The target is precorrin-2 dehydrogenase from Deferribacterales.

Target sequence: MFPLLFKLSDKKLLFIGGGNVAKRKLLSILNQSSPEVTIISKELHPDIKKLLSSNKITWINSNFKEELLKEKYYFAFICTDDKELNRKAALILKKLGTPVNICDNKELSDFFMPAVISQDDITISVSTKGKSPAFAKQLKEVISKTLKGLK

Starting nanobody, numbered sequentially along the chain: QVKLEESGGGLVQAGGSLRLSCAASERIFSNNAMAWFRQAPGAEREFVAVIGWNGGNTYYADSVKGRFTISRDNAKVTVYLQMNNLKREDTAVYFCAVGKYNVVTSSSSDYLYWGQGTQVTVSS

Backbone model:
Amino acid sequence: MFPLLFKLSDKKLLFIGGGNVAKRKLLSILNQSSPEVTIISKELHPDIKKLLSSNKITWINSNFKEELLKEKYYFAFICTDDKELNRKAALILKKLGTPVNICDNKELSDFFMPAVISQDDITISVSTKGKSPAFAKQLKEVISKTLKGLK
Amino acid sequence: QVKLEESGGGLVQAGGSLRLSCAASERIFSNNAMAWFRQAPGAEREFVAVIGWNGGNTYYADSVKGRFTISRDNAKVTVYLQMNNLKREDTAVYFCAVGKYNVVTSSSSDYLYWGQGTQVTVSS
Repeated sequence: MFPLLFKLSDKKLLFIGGGNVAKRKLLSILNQSSPEVTIISKELHPDIKKLLSSNKITWINSNFKEELLKEKYYFAFICTDDKELNRKAALILKKLGTPVNICDNKELSDFFMPAVISQDDITISVSTKGKSPAFAKQLKEVISKTLKGLK
Repeated sequence: QVKLEESGGGLVQAGGSLRLSCAASERIFSNNAMAWFRQAPGAEREFVAVIGWNGGNTYYADSVKGRFTISRDNAKVTVYLQMNNLKREDTAVYFCAVGKYNVVTSSSSDYLYWGQGTQVTVSS
């Protein structure tokens, strides 16, 4: 795996799923950028719902169906509790040329979200290449504390 | 104080076309989903089409899919419904609606503001 920094402002991003995992990923992205976001889900986390009026977010209140894909997306994040739905959605999006991140399937994922530390002009990312999310979180905490000590 | 004004209704022969327009009085609607519903005499109001804030996320009732096209012009704060190949069963009062937020949904309960409606009558 090779780390890249992508400019996501004004890009179109897709989320399939609107729960806690989607919330965490969306908030991380919105802290760093201002993309247009479409979310397909039956339910939407209350914290995401609060963002609907102040951000470029569209909520399609439905289970995922291929017919709901009316736009070309730059990246897609697939994070429902239904593993078979996640797999089917991933294959459809890949066929359309959209790179996918799937919360429960490393083999089908085209990219991964690292742990991210962002301060002023600095971005630091930590990845265990999908092997240990808990350890990546620990490293993020240690690095964040160390950075504060240098200031 | 929020007003939705529908226009473009009228009498048309079966197989013909009409274009409905709905202008909103407030620019705040450029960030919300907009929809068309219709109500035939003695029937409940039914969903026709919805469009998301950026114009790219659209959804149609099965009865109009392929014949009707929803679009919007956010600079004019206006949503449109192009109705082609009209049938007698399309006869109804057509209502424009604006959602509480940018939710693409067929549920009428998710819409806050409604126009007065414009009559579409399809003759055989």

All structures and changes in binding described here come from computation, not experiment.

## Variant 1

Problem: The starting nanobody is the first parent. What comes of W53Y/N102W, which places different aromatic rings in CDR2 and CDR3?

Solution: The pair is predicted to diminish binding and is dropped. Neither parent nor variant has a reliable modelled position on the target, so contacts cannot explain the difference.

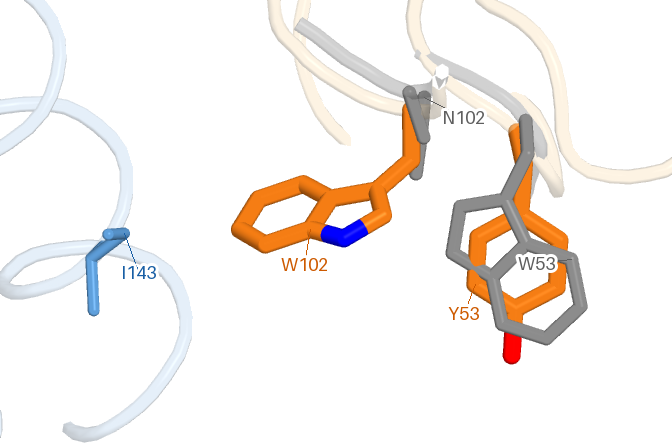
W53Y/N102W near target Ile143, with the parent laid onto the variant's pose; old side chains are gray, new ones orange and target residues blue. Dashes in these pictures mark polar contacts in a single prediction; the description keeps to bonds found in a majority of the models.

## Variant 2

Problem: G56E/N102H adds an acid to CDR2 and an imidazole ring to CDR3. How does it fare?

Solution: Predicted affinity decreases, and the parent stays. The placement is again too uncertain to interpret.

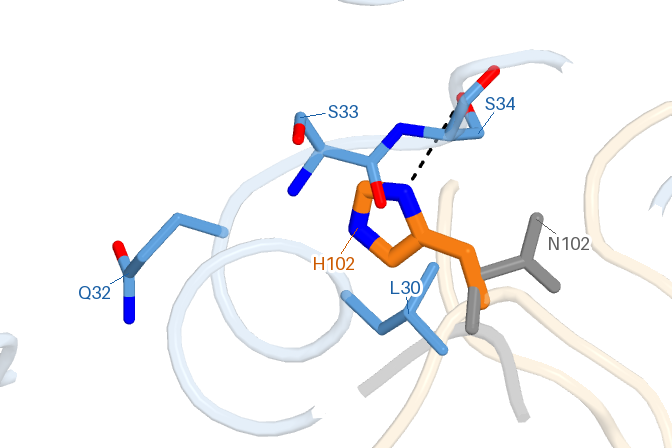
N102H near target Leu30, Gln32, Ser33 and Ser34, with the parent laid onto the variant's pose.

## Variant 3

Problem: What happens when N54D/V103Y charges CDR2 and enlarges a CDR3 side chain?

Solution: This variant is predicted to bind more weakly and is set aside. It too lacks a dependable pose.

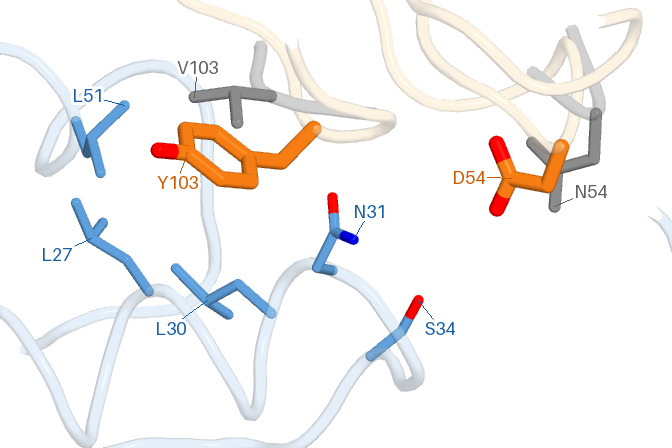
N54D/V103Y near target Leu27, Leu30 and Leu51, with the parent laid onto the variant's pose.

## Variant 4

Problem: G56E/Y101L pairs the CDR2 glutamate with a leucine in place of a CDR3 tyrosine. What follows?

Solution: Predicted affinity is lower, so neither mutation is kept. No trustworthy interface emerges to show why.

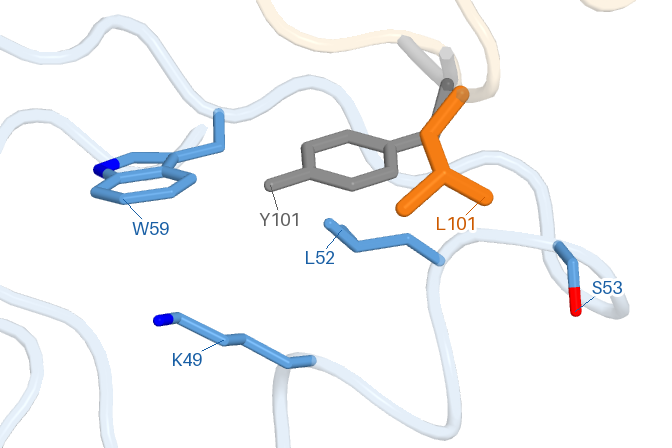
Y101L with target Lys49, Leu52, Ser53 and Trp59.

## Variant 5

Problem: G56P/V104Y restricts the CDR2 backbone and adds bulk to CDR3. What is the effect?

Solution: The combination is predicted to diminish binding and is discarded. The pose remains unresolved.

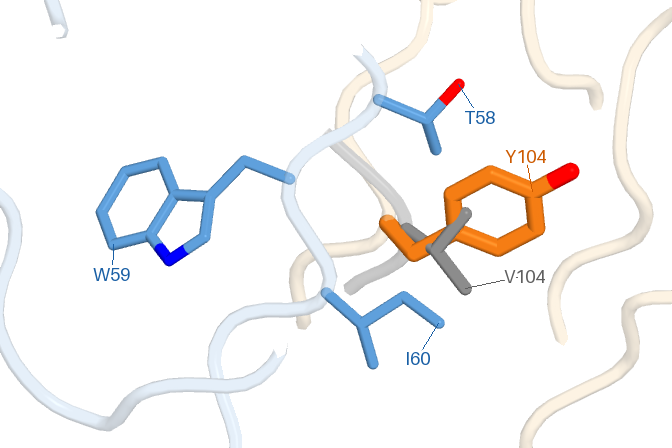
V104Y with target Thr58, Trp59 and Ile60.

## Variant 6

Problem: How does N57Q/V104Y, the same tyrosine with a longer CDR2 amide, compare with the parent?

Solution: Predicted affinity decreases, again without a credible pose, and the parent stands. Both variants with Tyr104 fall short, but neither tests it alone.

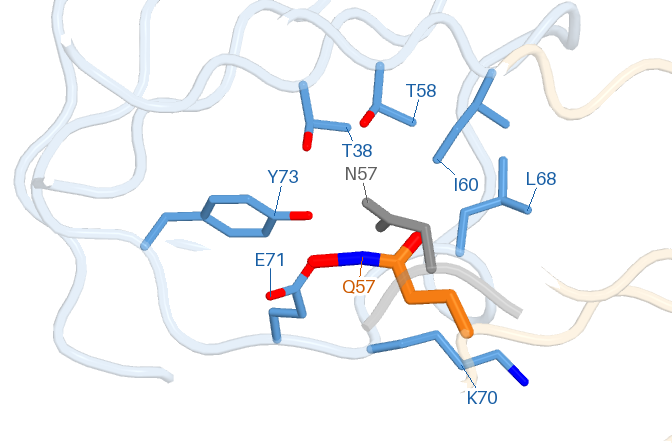
N57Q with target Thr38, Thr58, Ile60 and Glu71.

## Variant 7

Problem: Y59I/Y101Q replaces one tyrosine in CDR2 and another in CDR3. What does removing both rings do?

Solution: Predicted affinity increases, and this variant becomes the parent. A well-defined pose appears, with binder Ile59 against target Ile60 and Leu68, and binder Gln101 against target Leu52. A branched hydrocarbon plausibly suits the greasy Ile60 and Leu68 patch, though this comparison cannot separate the two mutations.

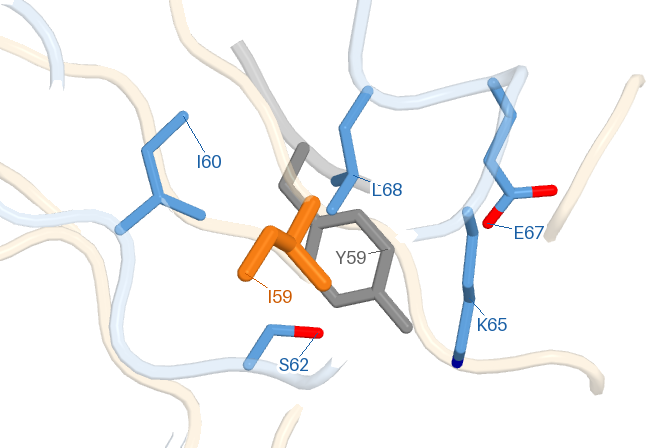
Y59I with target Ile60, Lys65, Glu67 and Leu68.

## Variant 8

Problem: What does G56H do on its own, giving this CDR2 position a side chain?

Solution: It is predicted to boost binding and is carried forward. Gly56 only grazes target Lys70 and Glu71, whereas His56 rests against Glu71. Binder Asn54 gains hydrogen bonds to target Glu36 and Glu71, while binder Asn31 and Trp53 lose their contacts with target Asn55. The closer fit of CDR2 to the glutamates appears to outweigh those losses.

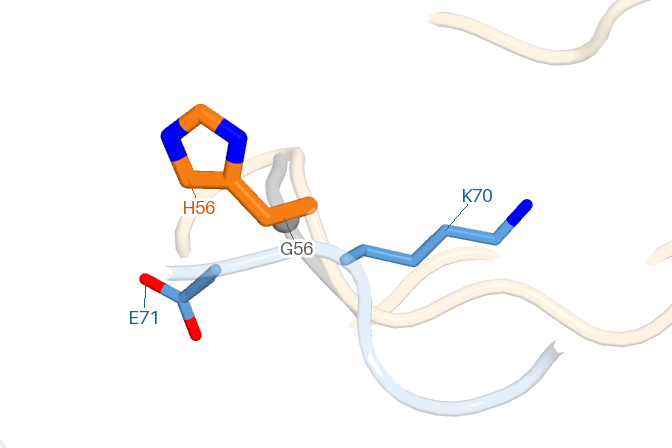
G56H with target Lys70 and Glu71.

## Variant 9

Problem: V104I/T105L makes two neighboring CDR3 residues larger and more hydrophobic. How does the design respond?

Solution: Predicted affinity decreases sharply, and the pair is rejected. In the parent, Val104 touches target Ile60 and makes backbone hydrogen bonds with target Trp59 and Asn61, pairing with that strand, while Thr105 just brushes Asn61. The variant has no reliable pose, perhaps because the added bulk disturbs this pairing.

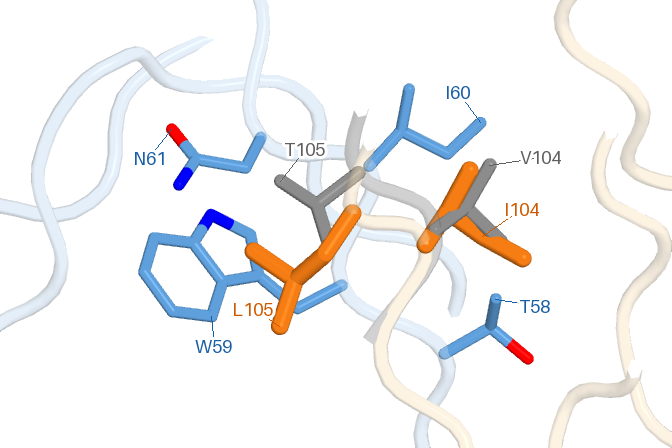
V104I/T105L with target Thr58, Trp59, Ile60 and Asn61.

## Variant 10

Problem: H56G/Q101Y restores two starting residues, in CDR2 and CDR3. What results?

Solution: The variant is predicted to bind more weakly, so His56 and Gln101 stay. Tyr101 touches target Ser53 as well as Leu52, and binder Thr58 gains a hydrogen bond to target Lys70. However, Gly56 gives up the packing on target Glu71, and binder Asn54 loses its bond to that glutamate.

This variant differs from the start only by Y59I and still has a defined pose, suggesting that Ile59 is enough to settle the placement.

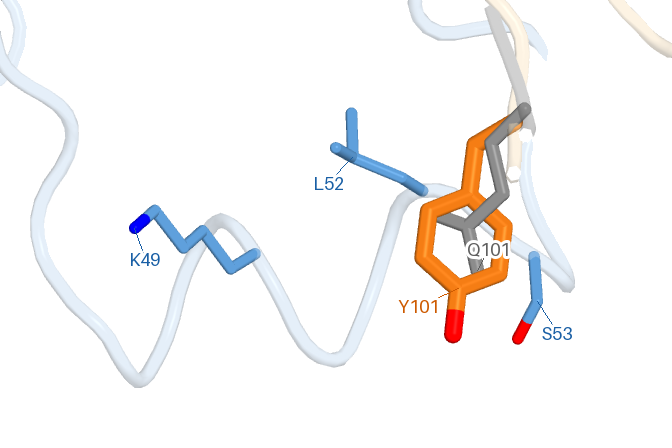
Q101Y with target Lys49, Leu52 and Ser53.

## Variant 11

Problem: What about V104I/T105E, where the CDR3 isoleucine has an acidic neighbor?

Solution: Predicted affinity is lower, and the parent is retained. Ile104 preserves the backbone bonds and touches target Thr58 as well as Ile60, while Glu105 packs against and hydrogen bonds to target Asn61. Yet binder Ile59 loses contact with target Ile60, a loss that may outweigh these gains. Since the pose survives here, Ile104 alone is unlikely to explain its loss in variant 9.

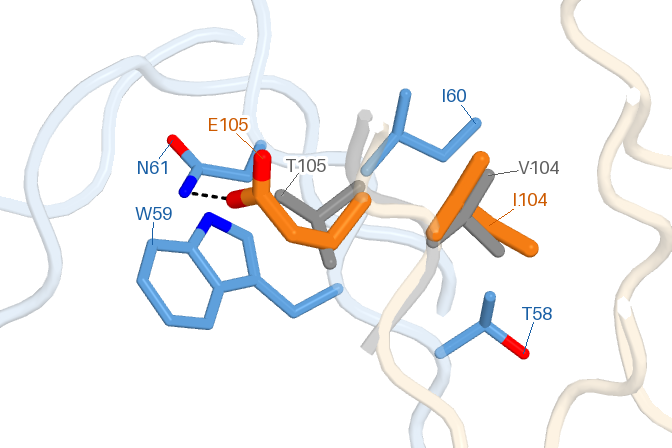
V104I/T105E with target Thr58, Trp59, Ile60 and Asn61.

## Variant 12

Problem: N54K/V103D puts a positive charge in CDR2 and a negative one in CDR3. What is the outcome?

Solution: The variant is predicted to bind far more weakly and is dropped. The parent's Asn54 hydrogen bonds to target Glu36 and Glu71, and its Val103 lies against target Trp59; the variant has no dependable pose. Lysine might seem suited to the glutamates, but aspartate is a poor substitute for a hydrocarbon against an aromatic ring. Either mutation could be responsible.

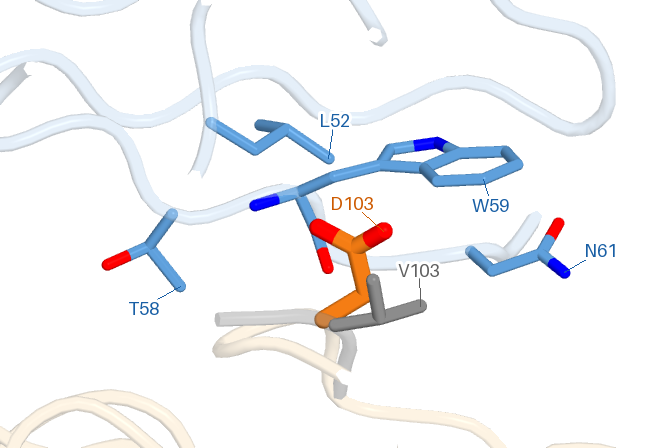
V103D near target Leu52 and Trp59, with the variant laid onto the parent's pose.

## Variant 13

Problem: What happens when Q101E/V104S makes CDR3 more polar?

Solution: Predicted affinity is much lower, and neither change is kept. The pose becomes uncertain. Glutamate would bring a charge to where Gln101 meets target Leu52, and serine would offer target Ile60 less nonpolar surface than valine does. Both are plausible costs.

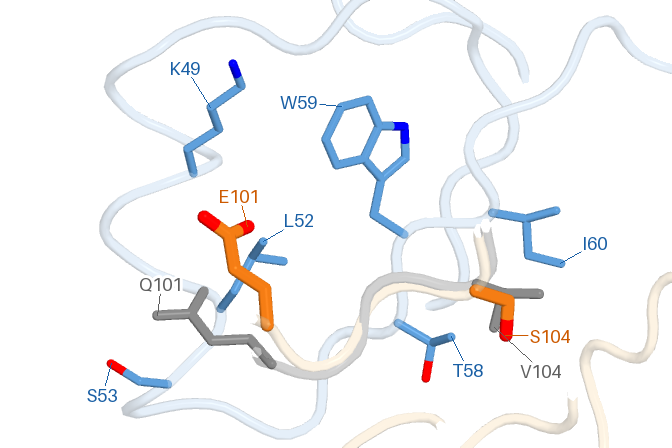
Q101E/V104S near target Leu52, Trp59 and Ile60, with the variant laid onto the parent's pose.

## Variant 14

Problem: N57D/L112D introduces an aspartate into each of CDR2 and CDR3. How does it compare?

Solution: Predicted affinity is higher, making this the new parent. Asn57 touches target Ile60 and hydrogen bonds to Glu71. Asp57 instead hydrogen bonds to target Thr38 and nestles against Thr38, Thr58 and Ile60, although its charge lies close to that of Glu71.

Binder Thr58 also gains a hydrogen bond to target Lys70, and binder Gln101 gains one to the backbone of target Lys49. These contacts may offset the repulsion. Position 112 has no lasting target contact in either form, but an indirect contribution cannot be excluded.

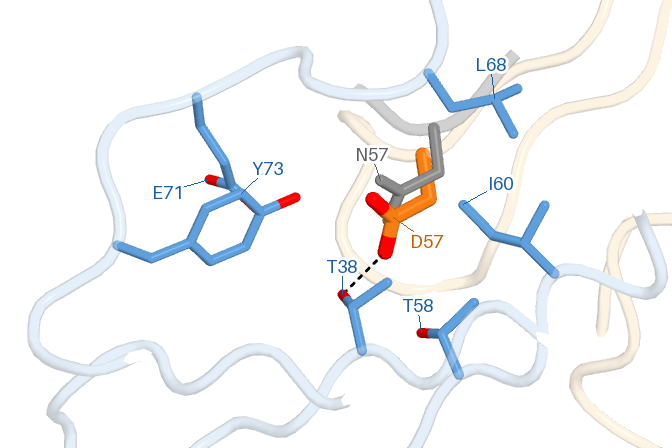
N57D with target Thr38, Thr58, Ile60 and Glu71.

## Variant 15

Problem: N32R/S107T adds a positive charge to CDR1 and a methyl group to CDR3. What does this do?

Solution: The variant is predicted to bind more tightly and replaces the parent. Neither position touches the target consistently, before or after. Binder Asn31 gains a hydrogen bond to the backbone of target Ser53, so the effect may act through loop shape, but the contacts do not establish this.

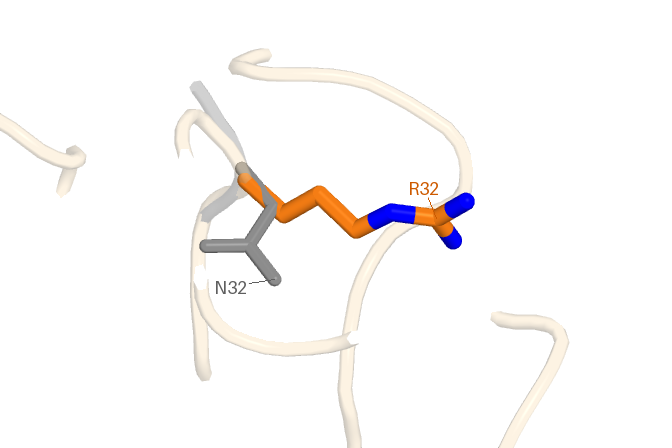
N32R, with no target residue close enough to be drawn.

## Variant 16

Problem: H56R/D57N makes CDR2 more positive. What follows?

Solution: Predicted affinity decreases, so His56 and Asp57 remain. Arg56 keeps the packing on target Glu71 and forms salt bridges with Glu36 and Glu71, but also approaches the positive target Lys12. Asn57 still touches target Thr58 and Ile60 and removes the repulsion with Glu71, yet loses both the bond and the packing at Thr38.

Binder Asn31 and Trp53 gain contacts around target Ser54 and Asn55. The gains seem insufficient to pay for losing Thr38, approaching Lys12, or both.

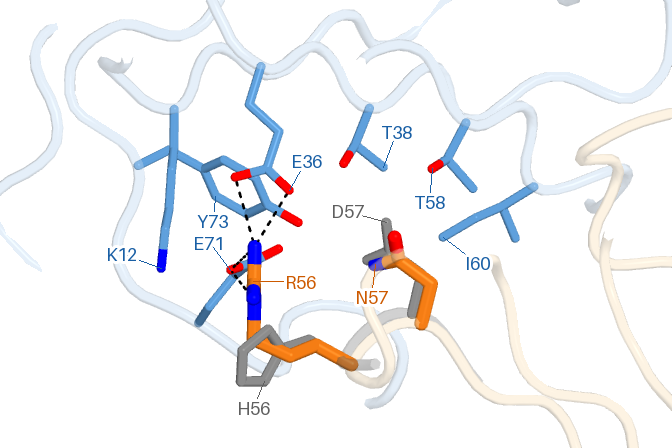
H56R/D57N with target Lys12, Glu36, Thr38 and Glu71.

## Variant 17

Problem: N31D turns a CDR1 amide into an acid of nearly the same shape. What is its effect?

Solution: It is predicted to diminish binding greatly and is rejected. Binder Asn31 hydrogen bonds to the backbone of target Leu52 and Ser53, whereas Asp31 holds no stable contact. Asparagine can donate hydrogen bonds to backbone carbonyls and charged aspartate cannot, which likely explains the drop. New contacts from binder Trp53 to target Lys56 and from binder Asn54 to target Glu71 do not compensate.

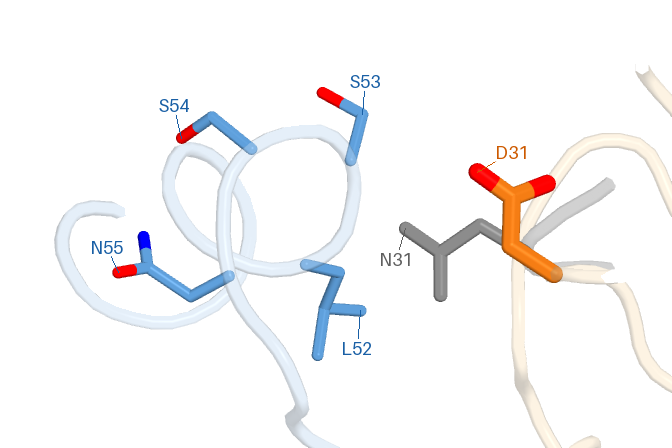
N31D with target Leu52, Ser53, Ser54 and Asn55.

## Variant 18

Problem: N54D/D57R adds an acid at one CDR2 position and reverses the charge at another. How does it fare?

Solution: Predicted affinity is far lower, and the parent stays. No reliable pose remains. Asp54 would face target Glu36 with a like charge where Asn54 makes a hydrogen bond, and arginine may be too long for Asp57's place among target Thr38, Thr58 and Ile60.

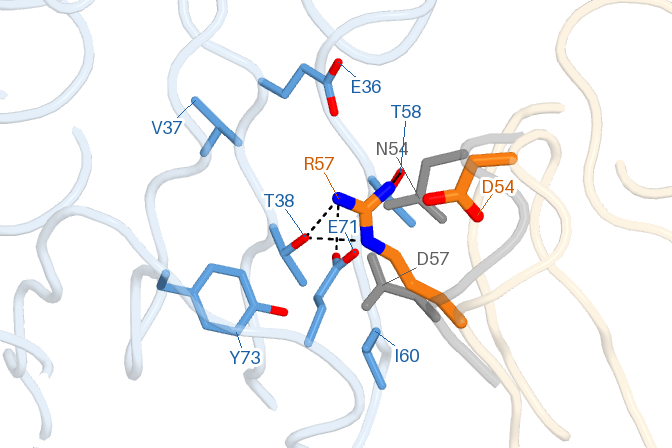
N54D/D57R with target Glu36, Thr38, Ile60 and Glu71.

## What the target favors

The best design is variant 15, which carries N32R/G56H/N57D/Y59I/Y101Q/S107T/L112D. It has a confidently modelled interface and is predicted to bind far more tightly than the start.

Final sequence: QVKLEESGGGLVQAGGSLRLSCAASERIFSNRAMAWFRQAPGAEREFVAVIGWNGHDTIYADSVKGRFTISRDNAKVTVYLQMNNLKREDTAVYFCAVGKQNVVTSTSSDYDYWGQGTQVTVSS

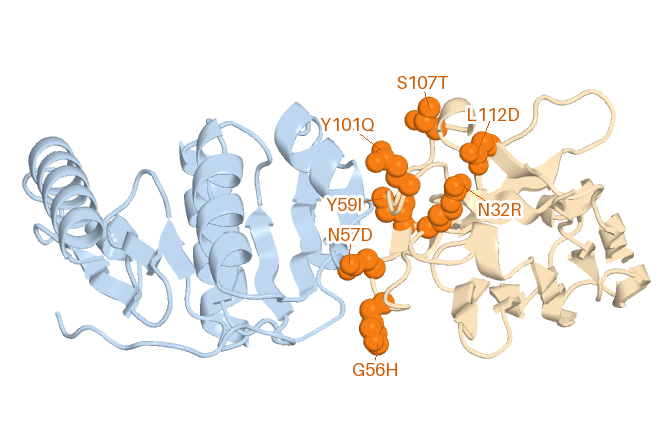
The whole final complex, with the target pale blue, the binder pale orange and side chains that differ from the start as orange spheres.

The predictions favor a binder that pairs with the target strand from Ile57 to Asn61. Binder Asn102 and Val104 supply the backbone hydrogen bonds, while compact hydrophobic side chains cover the strand: Val103 on target Trp59, and Val104 and Ile59 on target Ile60.

Around this core, the modelled interface favors well-placed polar groups. Binder Asn31 and Gln101 bond to the target backbone at Lys49, Leu52 and Ser53. In CDR2, Asn54 meets target Glu36, His56 covers Glu71, Asp57 bonds to Thr38, and the binder's Thr58 reaches Lys70. Framework Lys65 forms a salt bridge with target Glu67, though it lies near the target's own Lys65.

The clearest thing to avoid is an acid at binder position 31. Paired mutations also argue, less directly, against charges at 54 and 103, arginine at 56 or 57, and changing the valines at 103 and 104. Extra contacts, even salt bridges, do not ensure higher predicted affinity when existing ones are lost.